Changing an antibody Fv against an anaphase-promoting complex subunit 2 domain

An asparagine stands out at this binding site, offering an amide that can both give and accept hydrogen bonds on a helical surface rich in methionine, leucine and aromatic rings. It belongs to the target, an anaphase-promoting complex subunit 2 C-terminal domain-containing protein from Protostomia. Every structure and binding effect described here is computed, not measured.

Target sequence: MFASQVFWSYILGMLTNLGGLSLDRIHSMLRMFALGGVSEAGECTRQQLRHFLEGKLREGQLICEDDLYKLP

Starting Fv: VH: QVQLVQSGGEVKKPGASVKVSCKASGYIPPINIISWVRQAPGQGLEWMGWIDLGESTTKYAQKVQGRVSMTIDTHTSTANMELRSLRSDDTAVYYCAKLEIFLERFTVPLGIDVWGQGTTVTVSS VL: DVVMTQSPLSLPVTLGQPASISCRSSQSLLHSNGNNYVSWFQQRPGQSPRRLIYKASNRDSGVPDRFSGSGSGTDFTLKISRVEAEDVGVYYCMQNLQYPLTFGGGTKVEIK

Predicted complex (target, then binder):
Amino acid sequence: MFASQVFWSYILGMLTNLGGLSLDRIHSMLRMFALGGVSEAGECTRQQLRHFLEGKLREGQLICEDDLYKLP
Amino acid sequence: QVQLVQSGGEVKKPGASVKVSCKASGYIPPINIISWVRQAPGQGLEWMGWIDLGESTTKYAQKVQGRVSMTIDTHTSTANMELRSLRSDDTAVYYCAKLEIFLERFTVPLGIDVWGQGTTVTVSS
Amino acid sequence: DVVMTQSPLSLPVTLGQPASISCRSSQSLLHSNGNNYVSWFQQRPGQSPRRLIYKASNRDSGVPDRFSGSGSGTDFTLKISRVEAEDVGVYYCMQNLQYPLTFGGGTKVEIK
């Protein structure tokens, strides 16, 4: 089950602290948290993550440059 | 267990460049970020920047922005830090260190857990 | 940037006696999840730093139980309950709540 608010909190933290990250890196980090038992949201697929990030791009909460997602 | 082994010390003149290598060995997790920290003689620790070994992306401390380049050689699992236009106040021990990503609820805190042995760079005329 | 201020700068101690090192941050290091993001490192003479404590109070693996960390918000303390000869060195706090990572100025522990 994809819990968008929980995943957004993690993604915001990643981008705040690490800067720009690729889809694959964000997905890997989310999966690491899920396997470590710290995420209540469960796992997301790569396609679910892509769709979620596209929504954030449309809403202006992200930008994407050279396949790296960044905070505006 | 990750181990970080650095290149040997160097003596340089002002205006020159130095390149410090840091080879990672042992278990390397899927997310591997190398941070660089320096320590001037009798001084504390100063963060210089980091490189994500998986994506080759970098972030540099503002004080050294424009003079530093961090690169990787993925074939040898070696991170490199080059500091150009050296000044006498660049004399320091340079450390590479593994950036730790903590498994935390609702946050992604970053720490430092494993340090290389240090590389002494002396800049003198 | 978050400024980390340590005191004292030098701490001469007698073997077997307690030692206490203070670290103060310019901003709160308490996250809304209840954790304080402060680490403590030991740097023995001629060696690289070694982590002792993370998240203010958690001992790292292999660290003797005579080391303890405490504090919340802006005020943090590292304590050594009974100083041993091997504890000589410089101790640093570091915040890891926000970028960039910043260190305290260090506290040199010496045996009297």

Binder residues carry H: for the heavy chain or L: for the light chain, while target residues, such as that asparagine, Asn17, have no prefix. Numbering runs sequentially along each chain. Each variant is made from the parent, the best design so far. The starting Fv has no reliable predicted placement on the target, so its contacts are unknown.

The first variant combines H:Asp52→Gly, H:Phe106→Trp and H:Val108→Pro, and computed binding goes down. CDR-H2 loses a charge and gains flexibility, while CDR-H3 takes on a larger ring and a backbone constraint. Any of these could be responsible, and none is kept.

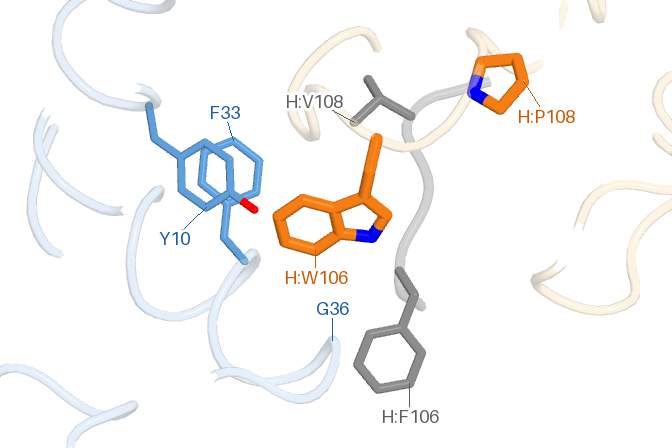
H:Phe106→Trp and H:Val108→Pro near Tyr10, Phe33 and Gly36, with the parent laid onto the variant's pose, old side chains in gray, new ones in orange and target residues in blue. Here and below, any dashes link polar atoms that lie close in one sampled model; the text follows the consensus of the predictions, so the two can differ.

Together, H:Glu104→Arg, H:Arg105→Lys and H:Val108→Thr are expected to hurt. They make CDR-H3 more positive and replace a methyl group with a hydroxyl. That may suit a largely nonpolar site poorly, but there are no dependable contacts to check, and the parent stays.

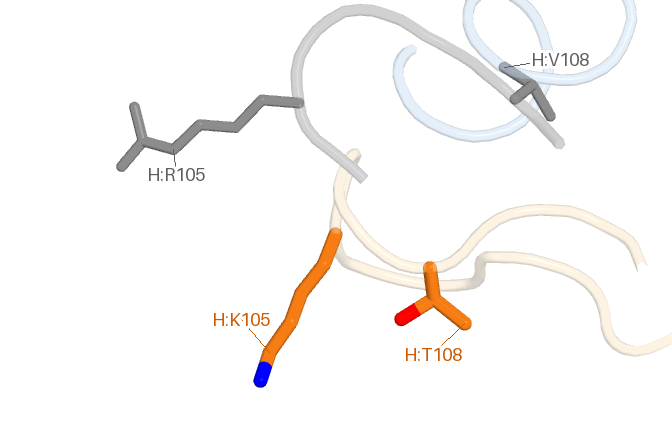
H:Val108→Thr and H:Arg105→Lys, with the parent overlaid on the variant's pose and no target residue close enough to draw.

With L:Tyr99→Phe, computed binding stays about level. This CDR-L3 change keeps the ring and removes only the hydroxyl, which therefore seems to add little in the starting design. The tyrosine is retained.

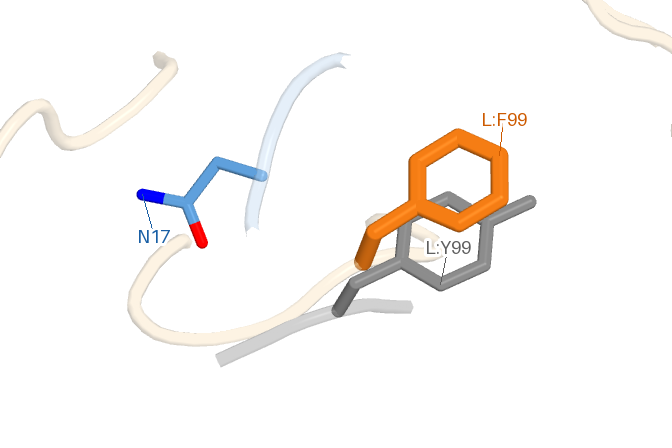
L:Tyr99→Phe beside Asn17.

The pair H:Asp52→Val and H:Thr107→Ile comes out behind in the prediction and is dropped. Both changes trade a polar group for branched hydrocarbon, so simply adding hydrophobic surface does not appear to be enough.

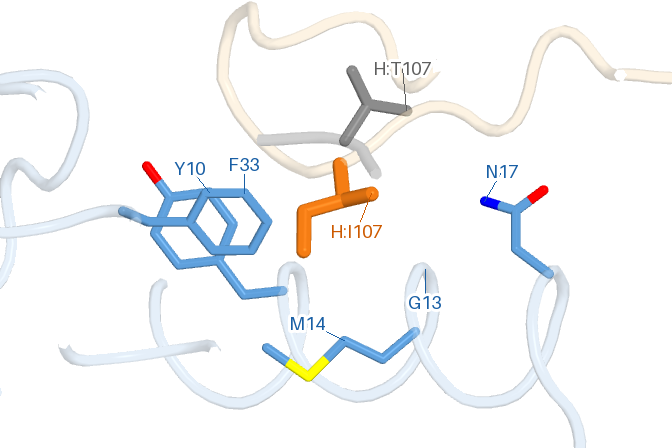
H:Thr107→Ile with Tyr10, Gly13, Met14, Asn17 and Phe33.

Next come H:Ile31→Trp, H:Leu99→Trp and H:Val108→Phe, which lower computed binding. Aromatic rings need more room than the aliphatic side chains they replace in CDR-H1 and CDR-H3. Crowding is plausible, though the uncertain placement cannot show where, and the parent stands.

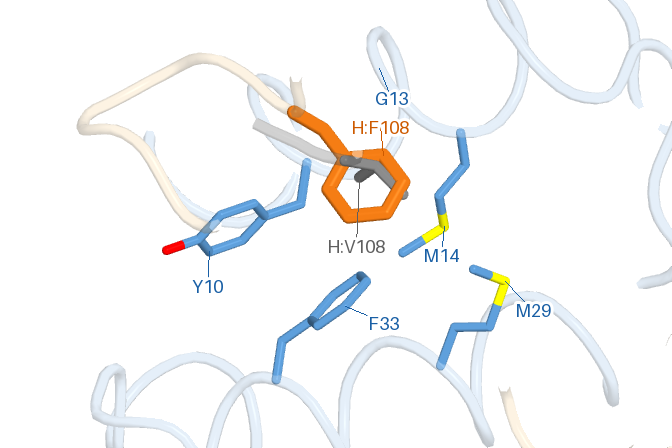
H:Val108→Phe among Tyr10, Gly13, Met14, Met29 and Phe33.

A variant carrying H:Asp52→Glu and H:Leu103→Ile falls behind in the prediction and is set aside. One change lengthens an acid and the other moves a branch point. Since charge and hydrophobicity are largely preserved, shape probably matters at one or both positions.

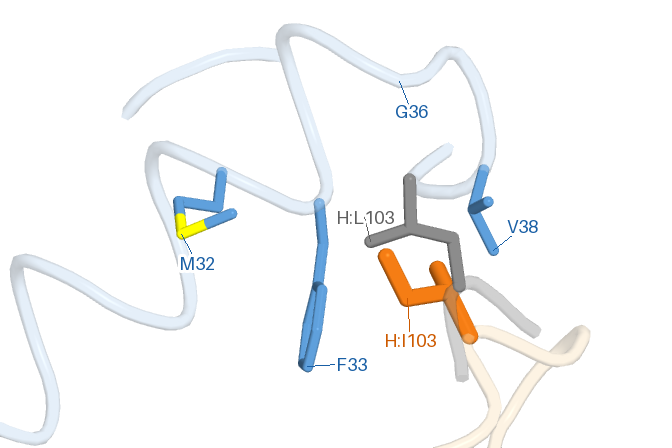
H:Leu103→Ile near Met32, Phe33, Gly36 and Val38.

On its own, H:Trp50→Thr is expected to hurt. Here the loss can be assigned to a single CDR-H2 position, so the tryptophan stays. Its broad ring may supply binding surface or support neighbouring loops in a way that threonine cannot.

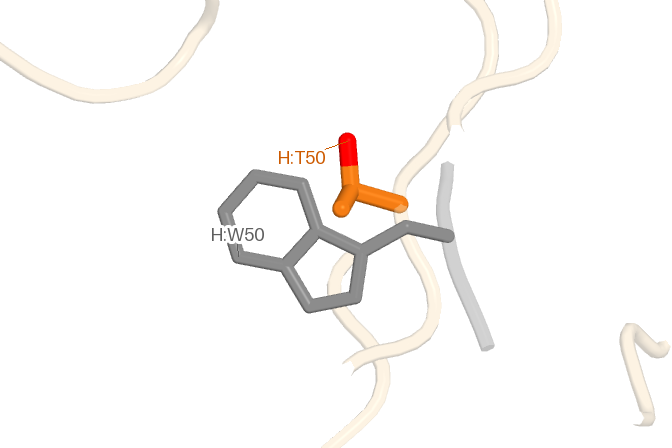
H:Trp50→Thr, with the parent superposed on the variant's pose and no target residue within drawing range.

H:Leu103→Met leaves the prediction essentially unchanged and is not adopted. A flexible, unbranched side chain of similar size and hydrophobicity can apparently stand in for this CDR-H3 leucine.

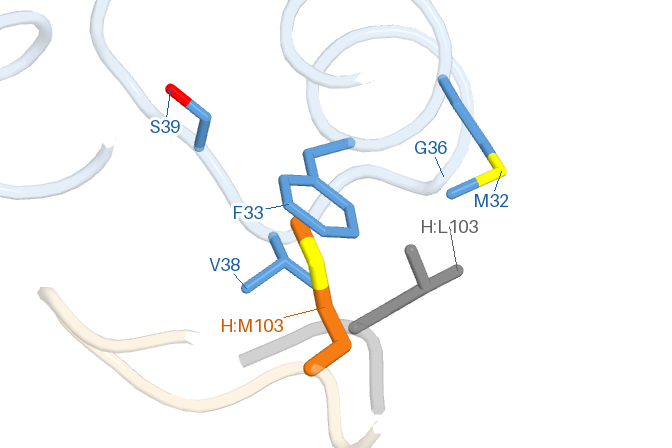
H:Leu103→Met with Met32, Phe33, Gly36, Val38 and Ser39.

When H:Leu103→Thr, H:Phe106→Val and H:Leu110→Ile are made together, computed binding goes down. CDR-H3 loses nonpolar bulk, and all three new residues branch close to the backbone, which could restrict the loop's shape. The set is discarded without revealing which effect matters.

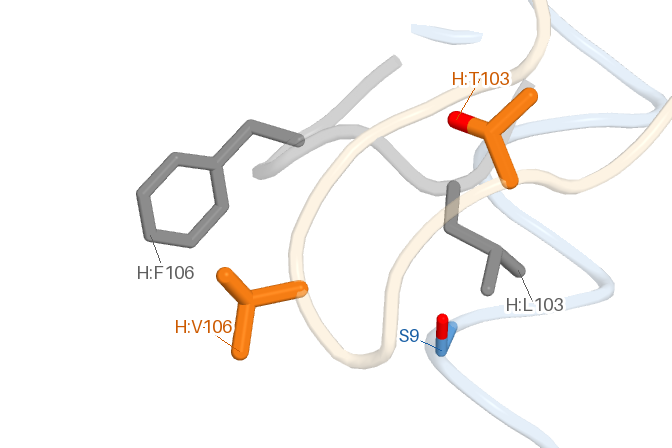
H:Leu103→Thr and H:Phe106→Val with Ser9, the parent laid onto the variant's pose.

H:Val108→Ile comes out about even with the parent in the prediction. An extra carbon on a branched nonpolar side chain seems tolerable but brings no clear benefit, so valine remains.

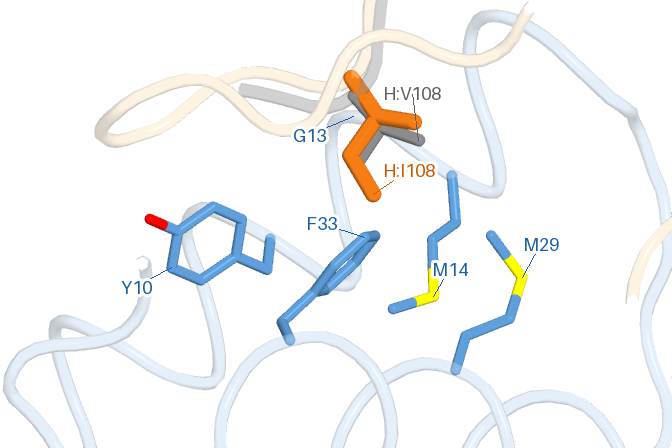
H:Val108→Ile among Tyr10, Gly13, Met14, Met29 and Phe33.

The charge reversal H:Glu55→Lys sends computed binding down, and the glutamate is kept. The site includes the positively charged Arg25, so a preference for an acid in CDR-H2 would make chemical sense, although neither design is placed firmly enough to identify a partner.

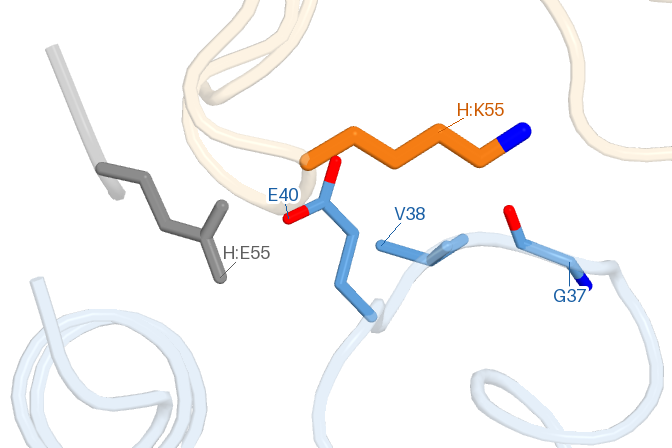
H:Glu55→Lys with Gly37, Val38 and Glu40, the parent overlaid on the variant's pose.

With H:Asn32→Leu and H:Ser56→Arg, the variant comes out far ahead in the prediction and becomes the parent. The Fv now has a well-defined position on the target, yet neither new side chain makes a consistent contact with it. Direct contacts thus do not explain the gain. One or both changes may act by shaping CDR-H1 or CDR-H2, where the adjacent H:Ile31 and H:Glu55 lie.

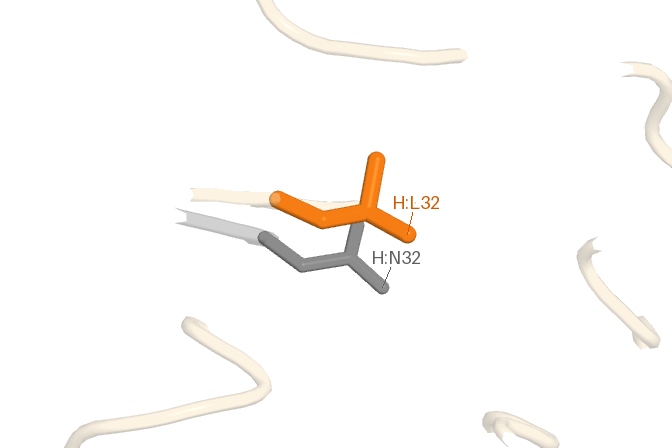
H:Asn32→Leu, with no target residue near enough to show.

On this parent, H:Thr107→Ala is expected to help, and it is carried forward. The threonine forms a hydrogen bond with Asn17, whereas alanine only grazes Gly13 and Asn17. An interface hydrogen bond replaces bonds to water, so its net value can be small. A smaller side chain may let CDR-H3 sit more comfortably against the helix, a reading compatible with the earlier loss by the pair containing isoleucine here.

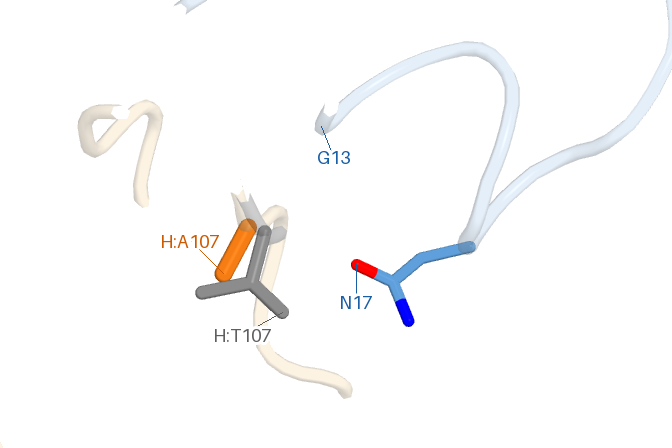
H:Thr107→Ala beside Gly13 and Asn17.

Combining H:Phe102→Tyr, H:Arg105→Ile and H:Leu110→Phe drives computed binding sharply down, so the parent is unchanged. H:Arg105 lies against Val6, Ser9 and Tyr10, hydrogen-bonds to Ser9 and forms a salt bridge with Glu40. Isoleucine can make neither polar interaction and merely brushes Tyr10. H:Tyr102 loses the phenylalanine's faint contact with Phe33, and H:Phe110 rests on Asn17 where leucine lightly met Asn17 and Leu18.

The rest of the loop shifts too. H:Ile101 gains contact with Met29 and H:Val108 with Tyr10, but H:Leu103 leaves Met14, and H:Phe106 loses its contact with Leu12 and its backbone hydrogen bond to Ser9. Removing the arginine is the likeliest cause, though it is not tested alone.

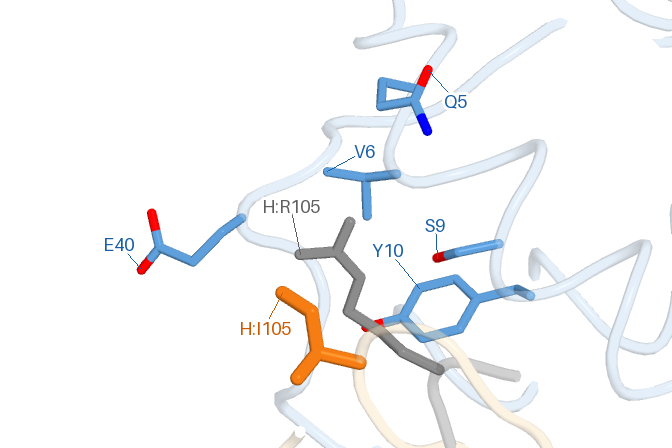
H:Arg105→Ile with Gln5, Val6, Ser9, Tyr10 and Glu40.

The variant with H:Ile31→Leu, H:Glu104→Pro and L:Tyr99→His comes out far behind in the prediction and is not kept. In the parent, H:Ile31 nestles against Arg25, Met29 and Met32, H:Glu104 skims Ser9 and Tyr10, and L:Tyr99 hydrogen-bonds to the backbone of Asn17. The variant can no longer be placed reliably, leaving no new contacts to compare. Proline may distort CDR-H3, histidine may fall short of Asn17, or leucine may fit the methionines less well.

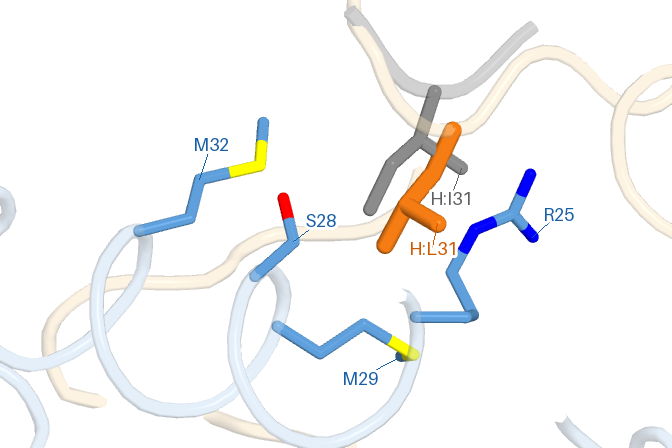
H:Ile31→Leu near Arg25, Ser28, Met29 and Met32, with the variant laid onto the parent's pose.

After H:Leu53→Phe, H:Leu99→Asn and H:Pro109→Phe, computed binding goes up by a large margin, and all three enter the parent. None of the old side chains has a consistent target contact, and among the new ones only H:Phe109 reaches the target, lightly, at Asn17. The larger differences lie elsewhere in CDR-H3. H:Leu103 moves from Tyr10 and Met14 to Met32, H:Phe106 gains Tyr10, and H:Val108 meets Phe33 as H:Ile101 leaves it. Replacing the rigid proline may free the loop to repack, but either companion change could contribute.

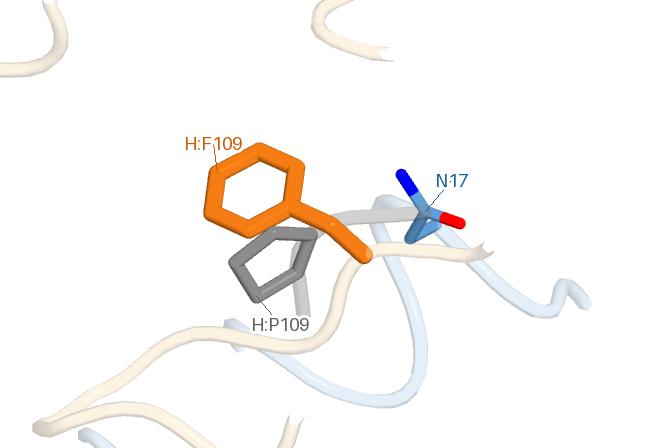
H:Pro109→Phe next to Asn17.

H:Glu55→Ile with H:Leu103→Gln is expected to hurt badly, and both are rejected. The glutamate lies along Arg25, forms a salt bridge with it, and hydrogen-bonds to the side chain and backbone of Ser22. Isoleucine offers only nonpolar contact with Leu21 and Arg25. Together with the earlier loss for lysine, this suggests that the carboxylate itself matters.

Meanwhile, H:Leu103 sits on Met32 and Phe33, whereas glutamine brings a polar amide among Tyr10, Met14 and Phe33, probably at a cost in lost hydration. H:Ile31 gains Ser28, and H:Arg105 settles on Ser9 and Tyr10 but gives up its salt bridge to Glu40. H:Phe106 also loses Tyr10, and H:Val108 loses Met29. The damage cannot be divided between the two changes.

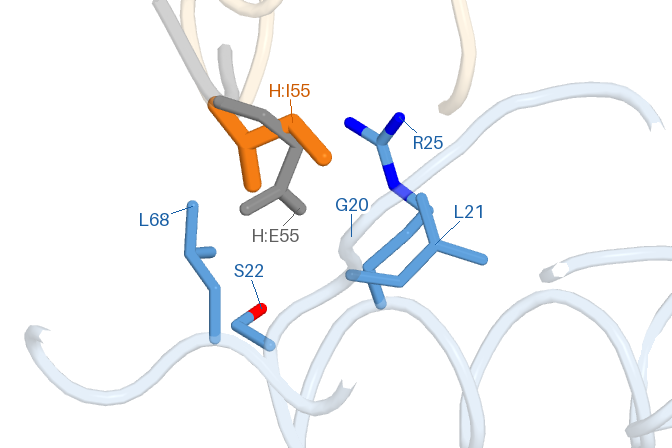
H:Glu55→Ile with Gly20, Leu21, Ser22, Arg25 and Leu68.

With H:Ile31→Met, H:Gly54→Ser and H:Leu110→Ile, computed binding goes down, and the parent holds. H:Met31 keeps the contacts with Arg25, Met29 and Met32, and H:Ile110 still rests on Leu18. H:Ser54 even adds a hydrogen bond to Arg25, which glycine only just reached. However, L:Tyr99 loses a hydrogen bond to Asn17. Since removing that tyrosine's hydroxyl made little difference in the starting design, the contacts explain this result only weakly.

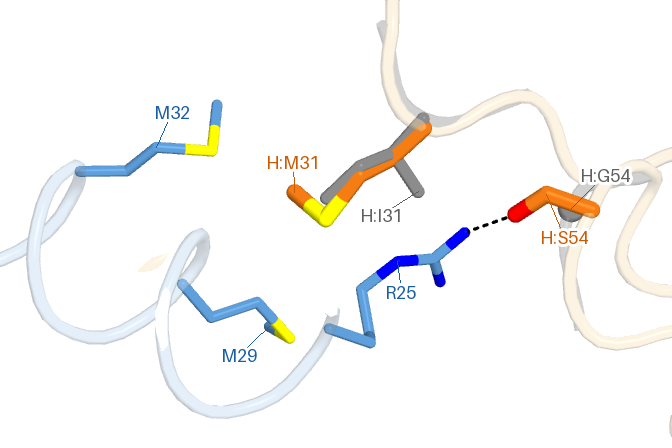
H:Ile31→Met and H:Gly54→Ser with Arg25, Met29 and Met32.

The best design overall carries H:Asn32→Leu, H:Leu53→Phe, H:Ser56→Arg, H:Leu99→Asn, H:Thr107→Ala and H:Pro109→Phe. It comes out far ahead of the starting Fv in the prediction and has a confidently modelled interface.

Final Fv: VH: QVQLVQSGGEVKKPGASVKVSCKASGYIPPILIISWVRQAPGQGLEWMGWIDFGERTTKYAQKVQGRVSMTIDTHTSTANMELRSLRSDDTAVYYCAKNEIFLERFAVFLGIDVWGQGTTVTVSS VL: DVVMTQSPLSLPVTLGQPASISCRSSQSLLHSNGNNYVSWFQQRPGQSPRRLIYKASNRDSGVPDRFSGSGSGTDFTLKISRVEAEDVGVYYCMQNLQYPLTFGGGTKVEIK

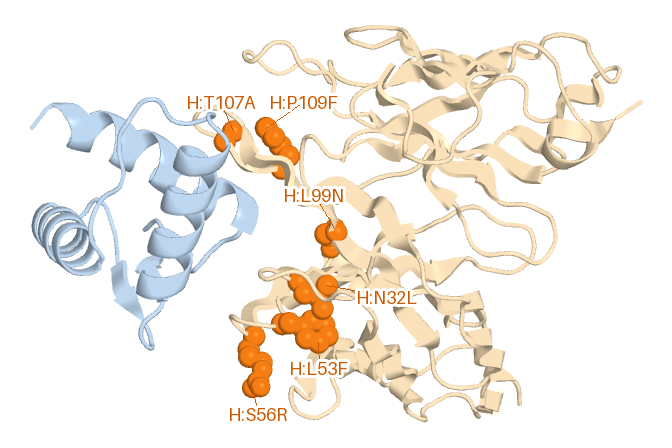
The whole final complex, with the target in pale blue, the binder in pale orange and side chains that differ from the start as orange spheres.

Against this target, the predictions favor a CDR-H3 that covers the helices with well-fitted nonpolar side chains. H:Val108 is central, meeting Met14, Leu18, Met29 and Phe33. H:Leu103 covers Met32 and Phe33, H:Phe106 lies on Ser9 and Tyr10, and H:Leu110 meets Leu18. From the other heavy-chain loops, H:Trp50 adds a large ring against Leu18, and H:Ile31 contacts Arg25, Met29 and Met32. H:Met103 and H:Ile108 are tolerated, at least in the starting design.

Around this patch, the predictions favor matched polar partners: the acids H:Asp52 and H:Glu55 for Arg25, with the glutamate also holding Ser22, and the basic H:Arg105 for Glu40. Asn17 forms hydrogen bonds with L:Tyr99 and the backbone of H:Val108, and a small residue, H:Ala107, is preferred beside it. Loop positions with little or no target contact also deserve attention, since the largest computed gains come from sets of changes there.

The clearest things to avoid, according to the predictions, are reversing the charge of H:Glu55 and cutting H:Trp50 down to a small polar residue. Combined changes argue less directly against replacing H:Ile31, H:Asp52 or H:Arg105, making H:Leu103 polar, or putting proline, threonine or an aromatic ring in place of H:Val108.